# Antibody edits against a cupin type-2 domain-containing protein

The target is a cupin type-2 domain-containing protein from Verrucomicrobiota bacterium; the sequence shown may be one domain of it.

Target sequence: MTTLLLEIAPGGQTGRHMHPVPSANYVLEGEVTSELDDHRQLTYRAGQAFVGAVQTWHNAFNRGTIPAKVLVVFVGQEGQPGTIFPQVI

Starting Fv, heavy chain (HC) then light chain (LC), each numbered sequentially from 1: VH: EVQLQQFGAELVKPGASVKISCKASGYTFTDHPMDWVKQSHGKSLEWIGDISPKSGGAVYNQKFKGKATLTVDKSSSTAYMELRSLTSEDTAIYYCARESRFNFVHWGQGTSVTVSS VL: DIVMTQSPSSLSVSAGEKVTMSCKSSQSLQNFFDRRISLAWYQQKPGQPPKLLISGASTRASGVPDRFTGSGSGTDFTLTISSVQAEDLAVYYCQNNGFYPLTFGAGTKLELK

This is the structural model for those sequences.
């Protein structure tokens, strides 16, 4: 399992990407809007958890006014118990 | 063979609207997003937005929100773009392009829209 | 919005010469999660739609001759034509295809002397 601490600046985005493995995501601060390849959007706020898309193209946006901080855990990736890596994008 | 068919020319008056079609063939229409691109004479390409034929969901470049509306008709495998409140700045060639893994691999021949008073 | 800056705006060269053109993005086009580089190159000949040349900064599209080479990462990208042919007369565009809104450079026009 791989654990990241992702930070998305206000108005920022991850860019379009795909994961071959599932992720568990927990919003620590702010909000994040997930956009799927069919343009469906789902918004998650601090205290909420969600499962990331697998094998489909997607993006994520911070449409809020403060940094979004998200704990991201990928399941089935290369395999040590997680070190949290700060990621600011 | 993948083909995107567009008609070649539209002459329209300022203030009017125009609806441009892009008829797709040679693939499963609902499997790939359709993008729309503006090219003003002698100028760069501008991304207008894209639409998922599966859901009908569209996203737009903020510059074109309120100007362009993207729709699809699954039964005819046709994508549409409507441009409203036309001005001379809307005079351009408009392309549809099918995405494959984010790349615009197949393009229509373009529809030339001329807005003249 | 990610600004794509191409230089030079035009080039005039003789057939057989090597040509290099630049594309710079205002932000990195490297995607952290899947490591894709969201940079494509297109060729547009007069009176035709654009045609995909290069995806992922460096991968030739099907049917593209070996003389076309894409390179670069981060914010700095290069398209090289090792020996220009007459049929290469076109405008070349780079594109951010990963970060919304998608954006194109202004193009580099290649002319033969």

Every structure and every binding effect described here was computed, not measured in a laboratory.

Trial 1. The first candidate carries HC R101D/F102L, two neighboring edits in CDR-H3. It is predicted to bind more tightly than the starting design, and it becomes the parent. R101 has no steady contact with the target, whereas D101 hydrogen-bonds to target W57 and packs against it. L102 still packs on target R16 and W57, as F102 did. LC N31 gives up a hydrogen bond to the backbone of R16. The new contact with W57 may account for the gain, but the two edits are not separated.

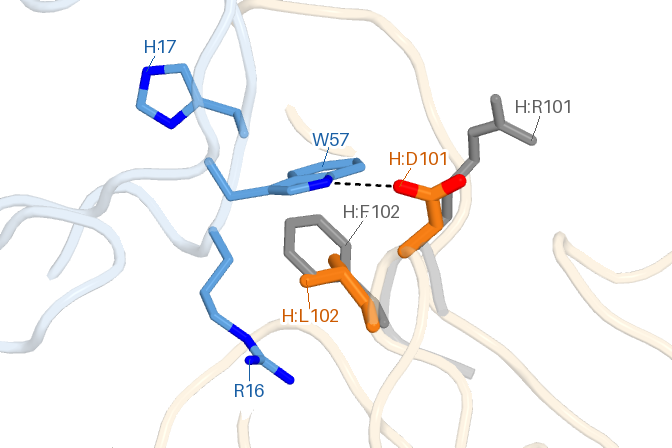
HC R101D and F102L, with target residues R16, H17 and W57; the old side chains are gray, the new ones orange and the target blue. Only one of the repeated predictions is pictured each time, with dashes for its possible hydrogen bonds; a bond that most other predictions lack is treated as absent in the text.

Trial 2. HC L102W in CDR-H3 is joined to LC F33W in CDR-L1. The predicted effect is strongly negative, and the parent stays. The contacts do not explain this well: W102 keeps L102's packing on R16 and W57, and W33 keeps all of F33's contacts (L6, T14, H17, H19 and F74) while adding L4. LC F99 does lose its packing on T14. Perhaps the bulkier rings fit only at some cost that the contacts do not show.

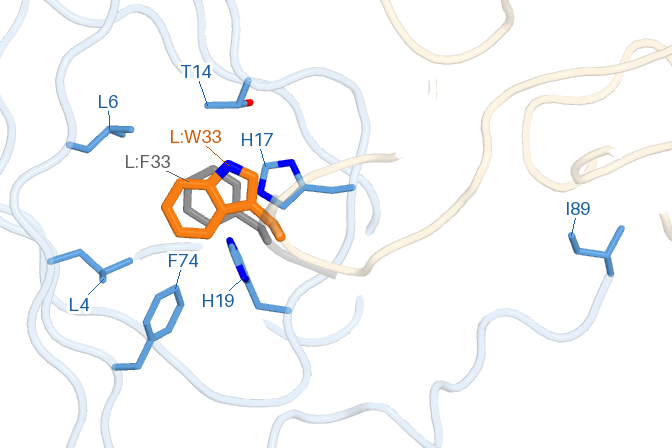
LC F33W, with target residues L4, L6, T14, H17, H19, F74 and I89.

Trial 3. This candidate combines HC D50E/S55K in CDR-H2, HC L102M in CDR-H3 and LC F99I in CDR-L3. It is predicted to bind far more weakly, so the parent is unchanged. E50 keeps the hydrogen bond to H39 and adds a salt bridge with R16, and M102 still packs on R16 and W57. S55, however, hydrogen-bonds to the backbone of D38, while K55 loses that bond and sits close to R40. I99 touches only Q13, where F99 also covers T14 and G15. Repulsion between K55 and R40 is a plausible contributor among four edits.

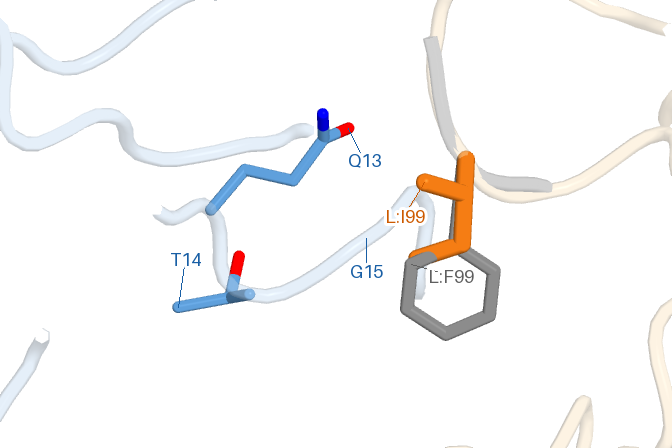
LC F99I, with target residues Q13, T14 and G15.

Trial 4. LC F33L, in CDR-L1, is tested alone. Predicted binding is essentially unchanged, and the edit is not carried forward. F33 packs on L6, T14, H17, H19 and F74. L33 keeps L6, T14 and H17, and its backbone hydrogen-bonds to H19. Nearby, N31 gains a hydrogen bond to the backbone of R16 and R36 gains one to the backbone of M18, while F32 no longer packs on L4. The smaller apolar side chain covers less, and the added hydrogen bonds may make up for it.

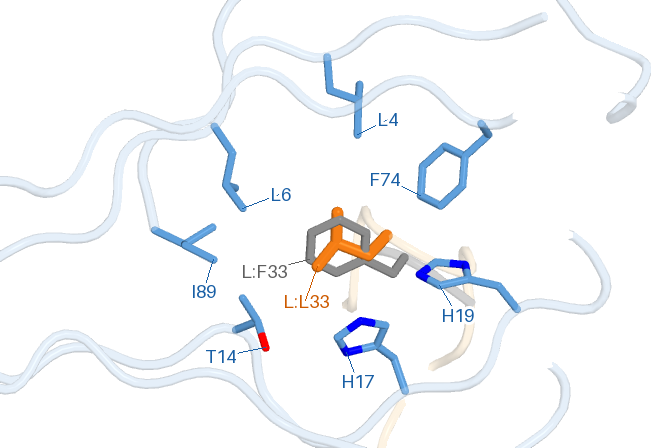
LC F33L, with target residues L4, L6, T14, H17, H19, F74 and I89.

Trial 5. HC S52N in CDR-H2 comes with LC F32N/F33I in CDR-L1 and LC Y100K in CDR-L3. The predicted effect is negative, and large; the parent remains. N52 still packs on D38 and gains H39 and a hydrogen bond to the backbone of D37. N32 swaps F32's packing on L4 and Q87 for I89, and I33 loses L6 and F74. K100 keeps its backbone hydrogen bond to Q13 and forms a salt bridge with E35, but it no longer packs on F61 and lies near R16. That pairing of like charges may hurt, though the edits cannot be told apart.

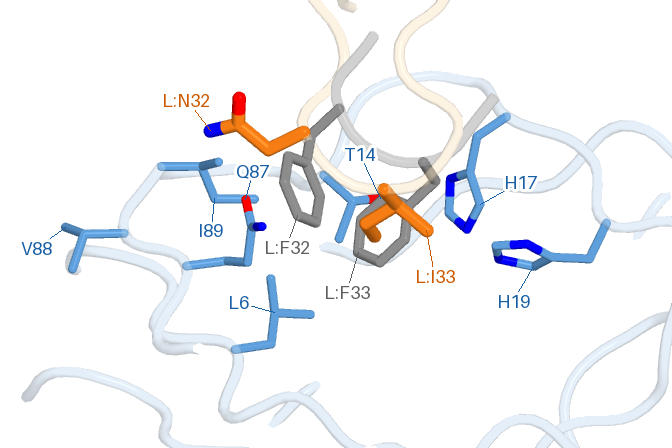
LC F32N and F33I, with target residues L6, T14, H17, H19, Q87, V88 and I89.

Trial 6. LC L102Q, at the end of CDR-L3, is a single edit. The candidate is predicted to bind about as well as the parent, which is kept. L102 packs on R16, while Q102 makes only slight contact with it. Elsewhere, HC S55 now packs on D38. The small effect suggests that this side chain adds little to predicted binding.

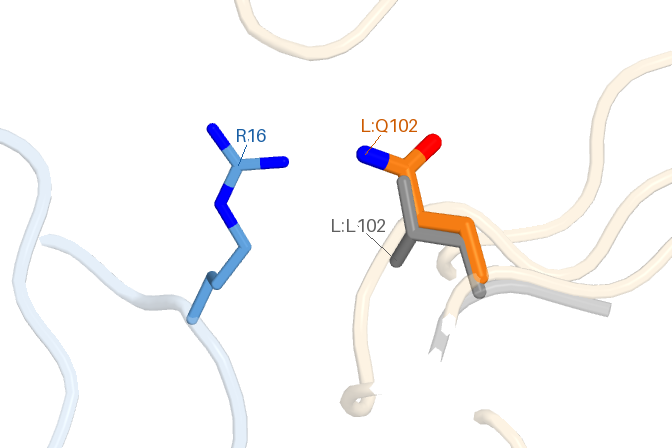
LC L102Q, with target residue R16.

Trial 7. Four edits are made together: HC S52T in CDR-H2, HC D101N in CDR-H3, LC F33Y in CDR-L1 and LC G98K in CDR-L3. Much weaker binding is predicted, and the parent stands. The model does not place this candidate reliably, so its new contacts cannot be read. In the parent, S52 packs on D38, D101 hydrogen-bonds to W57, F33 fills an apolar patch around L6 and F74, and G98 pairs backbone to backbone with R16. A lysine at 98 would bring positive charge toward R16, one possible reason for the drop.

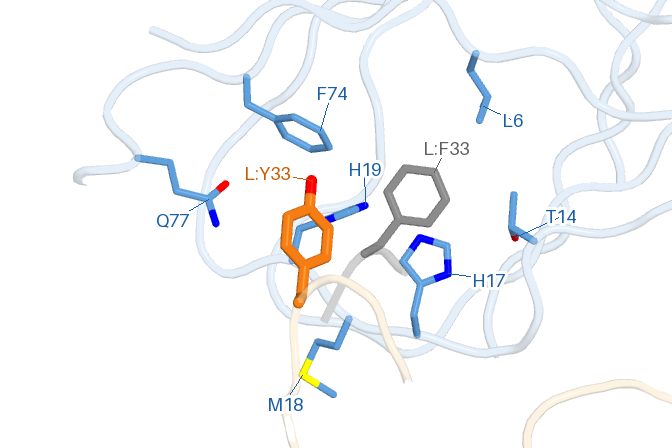
LC F33Y laid onto the earlier design's pose, with target residues L6, T14, H17, M18, H19, F74 and Q77.

Trial 8. LC D34Y/R36I in CDR-L1 is combined with LC Y100W/L102E in CDR-L3. The candidate is predicted to bind more weakly, and the parent is retained. W100 keeps Y100's contacts with Q13, R16 and F61 and adds E35 and H39, while E102 forms a salt bridge with R16. On the other side of the balance, Y34 loses both D34's packing on H17 and its hydrogen bond to the backbone of M18. I36 leaves W57 for H17 and P86, and N97 loses its backbone hydrogen bond to R16. The loss of D34's polar contact may outweigh the gains.

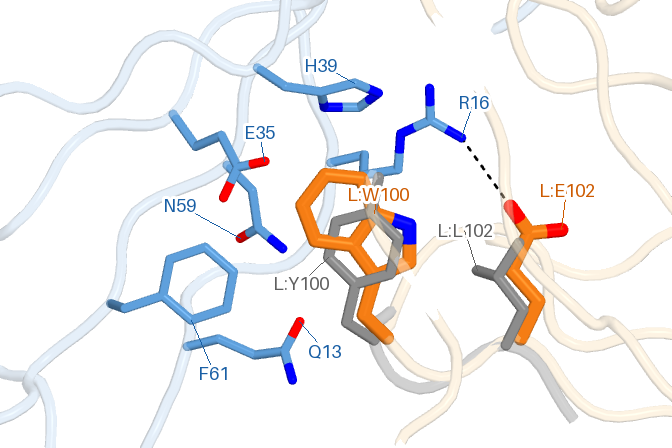
LC Y100W and L102E, with target residues Q13, R16, E35, H39, N59 and F61.

Trial 9. LC F99L, in CDR-L3, is tested alone. It brings no real change in predicted binding, and the parent keeps F99. The aromatic ring packs on Q13, T14 and G15; the leucine packs on Q13 only. An apolar side chain of either size seems to be enough here.

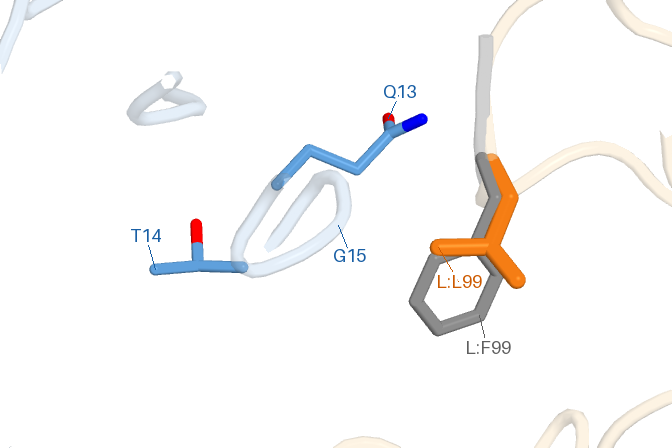
LC F99L, with target residues Q13, T14 and G15.

Trial 10. LC R36Y in CDR-L1 joins LC G98I/F99W/Y100H, three consecutive edits in CDR-L3. The predicted effect is strongly negative, and the parent is unchanged. Again the modelled placement is too uncertain to show what the new residues touch. In the parent, R36 packs on W57, G98 pairs with the backbone of R16, F99 covers Q13 to G15, and Y100 packs on R16 and F61. Replacing glycine with bulky isoleucine may disturb the loop, but no single edit can be blamed.

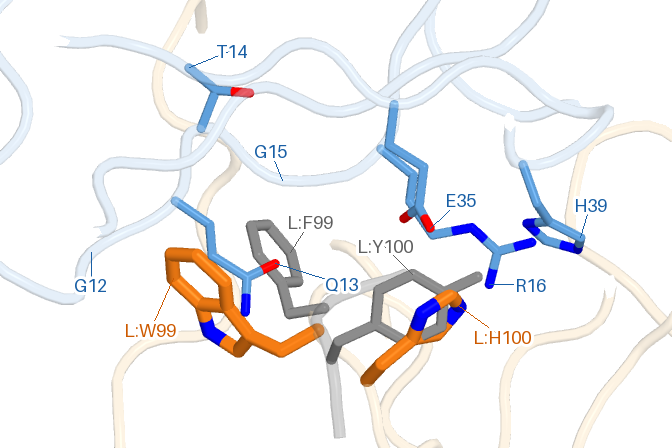
LC F99W and Y100H, with target residues G12, Q13, T14, G15, R16, E35 and H39.

Trial 11. This candidate has HC S52N in CDR-H2, HC L102F in CDR-H3, LC F33V in CDR-L1 and LC Y100F in CDR-L3. It is predicted to bind more weakly than the parent, which stays in place. N52 adds a hydrogen bond to the backbone of D37, F102 adds H17, and F100 adds W57 while keeping R16 and F61. V33, though, packs only on H17 and F74. The unedited HC D101 loses its hydrogen bond to W57, and LC R36 no longer packs there. A looser hold on W57 may explain part of the result.

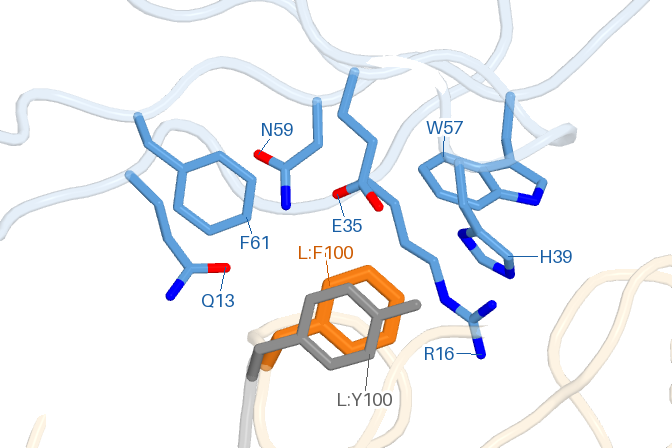
LC Y100F, with target residues Q13, R16, E35, H39, W57, N59 and F61.

Trial 12. HC G57L, in CDR-H2, is a single edit. The predicted effect is positive, and the candidate becomes the new parent. G57 has no side chain to offer and only grazes D38 and H39, whereas L57 packs on H39 and R40. HC S55 also comes to pack on D38. The gain probably reflects the extra apolar surface that leucine lays against the target.

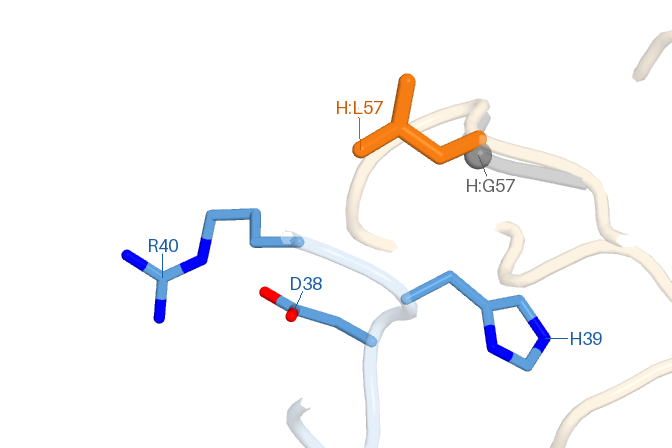
HC G57L, with target residues D38, H39 and R40.

Trial 13. HC D50E in CDR-H2 is combined with LC N97F/G98A/L102E in CDR-L3. Far weaker binding is predicted, and the parent with L57 is kept. E50 retains D50's contacts with H39 and adds a salt bridge with R16; E102 forms another. A98 preserves the backbone pairing with R16. F97 packs on R16 but loses the backbone hydrogen bond that N97 makes to it. That loss may matter, yet the contacts do not fully account for so large a drop.

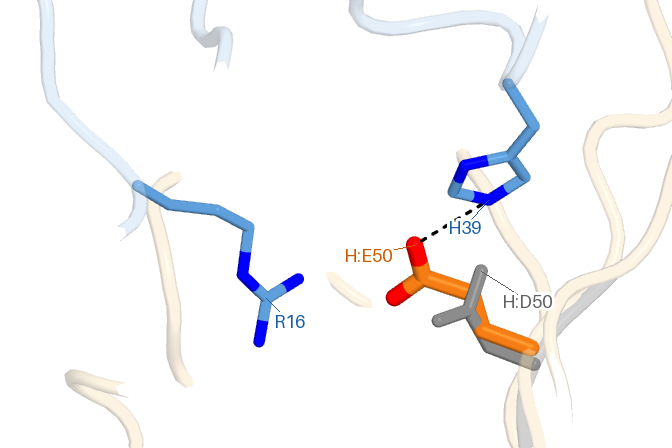
HC D50E, with target residues R16 and H39.

Trial 14. HC P33L in CDR-H1 is joined to LC Q30F/F33L/R35G in CDR-L1. The candidate is predicted to bind more tightly and becomes the parent. HC P33 has no steady contact, while HC L33 packs on H39. LC L33 packs on T14 and H17, and its backbone hydrogen-bonds to H19. Neither F30 nor G35 touches the target steadily, as was true of Q30 and R35. HC K54 gains packing on D38 and LC F32 gains L6, while LC Y100 loses F61. LC F33L alone made little difference in an earlier parent, so HC L33's contact with H39 is a likelier source of the gain, though not an isolated one.

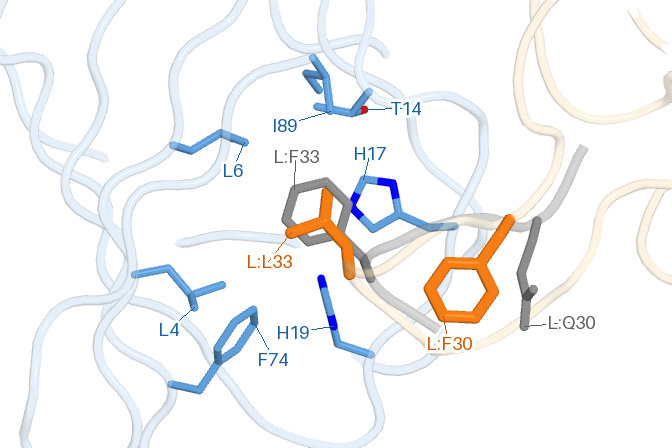
LC Q30F and F33L, with target residues L4, L6, T14, H17, H19, F74 and I89.

Trial 15. LC D34E, in CDR-L1, is tested alone. The candidate is predicted to bind more weakly, and the parent stays. E34 keeps the packing on H17 and the hydrogen bond to the backbone of M18, and N31 gains one to the backbone of R16. The neighboring L33, however, loses its backbone hydrogen bond to H19. The charge is the same, so the longer side chain may be what disturbs the fit.

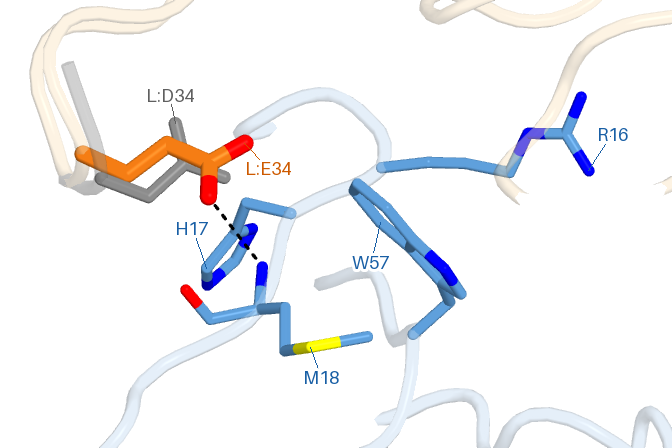
LC D34E, with target residues R16, H17, M18 and W57.

The best design overall is the candidate from trial 14, predicted to bind far more tightly than the starting Fv. It carries HC P33L/G57L/R101D/F102L and LC Q30F/F33L/R35G.

Final design, HC then LC: VH: EVQLQQFGAELVKPGASVKISCKASGYTFTDHLMDWVKQSHGKSLEWIGDISPKSGLAVYNQKFKGKATLTVDKSSSTAYMELRSLTSEDTAIYYCARESDLNFVHWGQGTSVTVSS VL: DIVMTQSPSSLSVSAGEKVTMSCKSSQSLFNFLDGRISLAWYQQKPGQPPKLLISGASTRASGVPDRFTGSGSGTDFTLTISSVQAEDLAVYYCQNNGFYPLTFGAGTKLELK

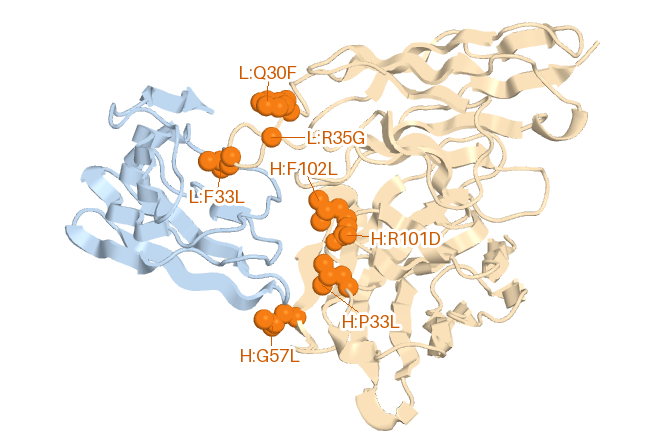
The whole final complex, with the target pale blue, the binder pale orange and the side chains that differ from the start shown as orange spheres.

What does this target want from a binder? The predictions favor a firm grip on R16: a negative charge at HC E99, and the backbones of LC N97 and G98 in their present arrangement. Extra acids nearby are no sure benefit, since HC D50E and LC L102E appear only in weaker candidates despite their salt bridges with R16.

Around H39, the predictions favor HC D50 for its hydrogen bond and apolar side chains beside it. HC L57 has the clearest support because it was tested alone; HC L33 came with other edits. At W57, HC D101 and L102 form a favorable pair, though they too arrived together.

In CDR-L1, LC 33 accepts phenylalanine or leucine, while tryptophan, tyrosine, isoleucine and valine appear only in weaker combinations. LC D34 is best left alone, as even glutamate is predicted to weaken binding. In CDR-L3, LC 99 tolerates phenylalanine or leucine, LC 102 tolerates glutamine, and every replacement tried at Y100 sits in a weaker combination.

The main thing to avoid is added positive charge near R16 or R40. Lysine at HC 55, LC 98 or LC 100 always accompanies much weaker predicted binding, although other edits were present each time.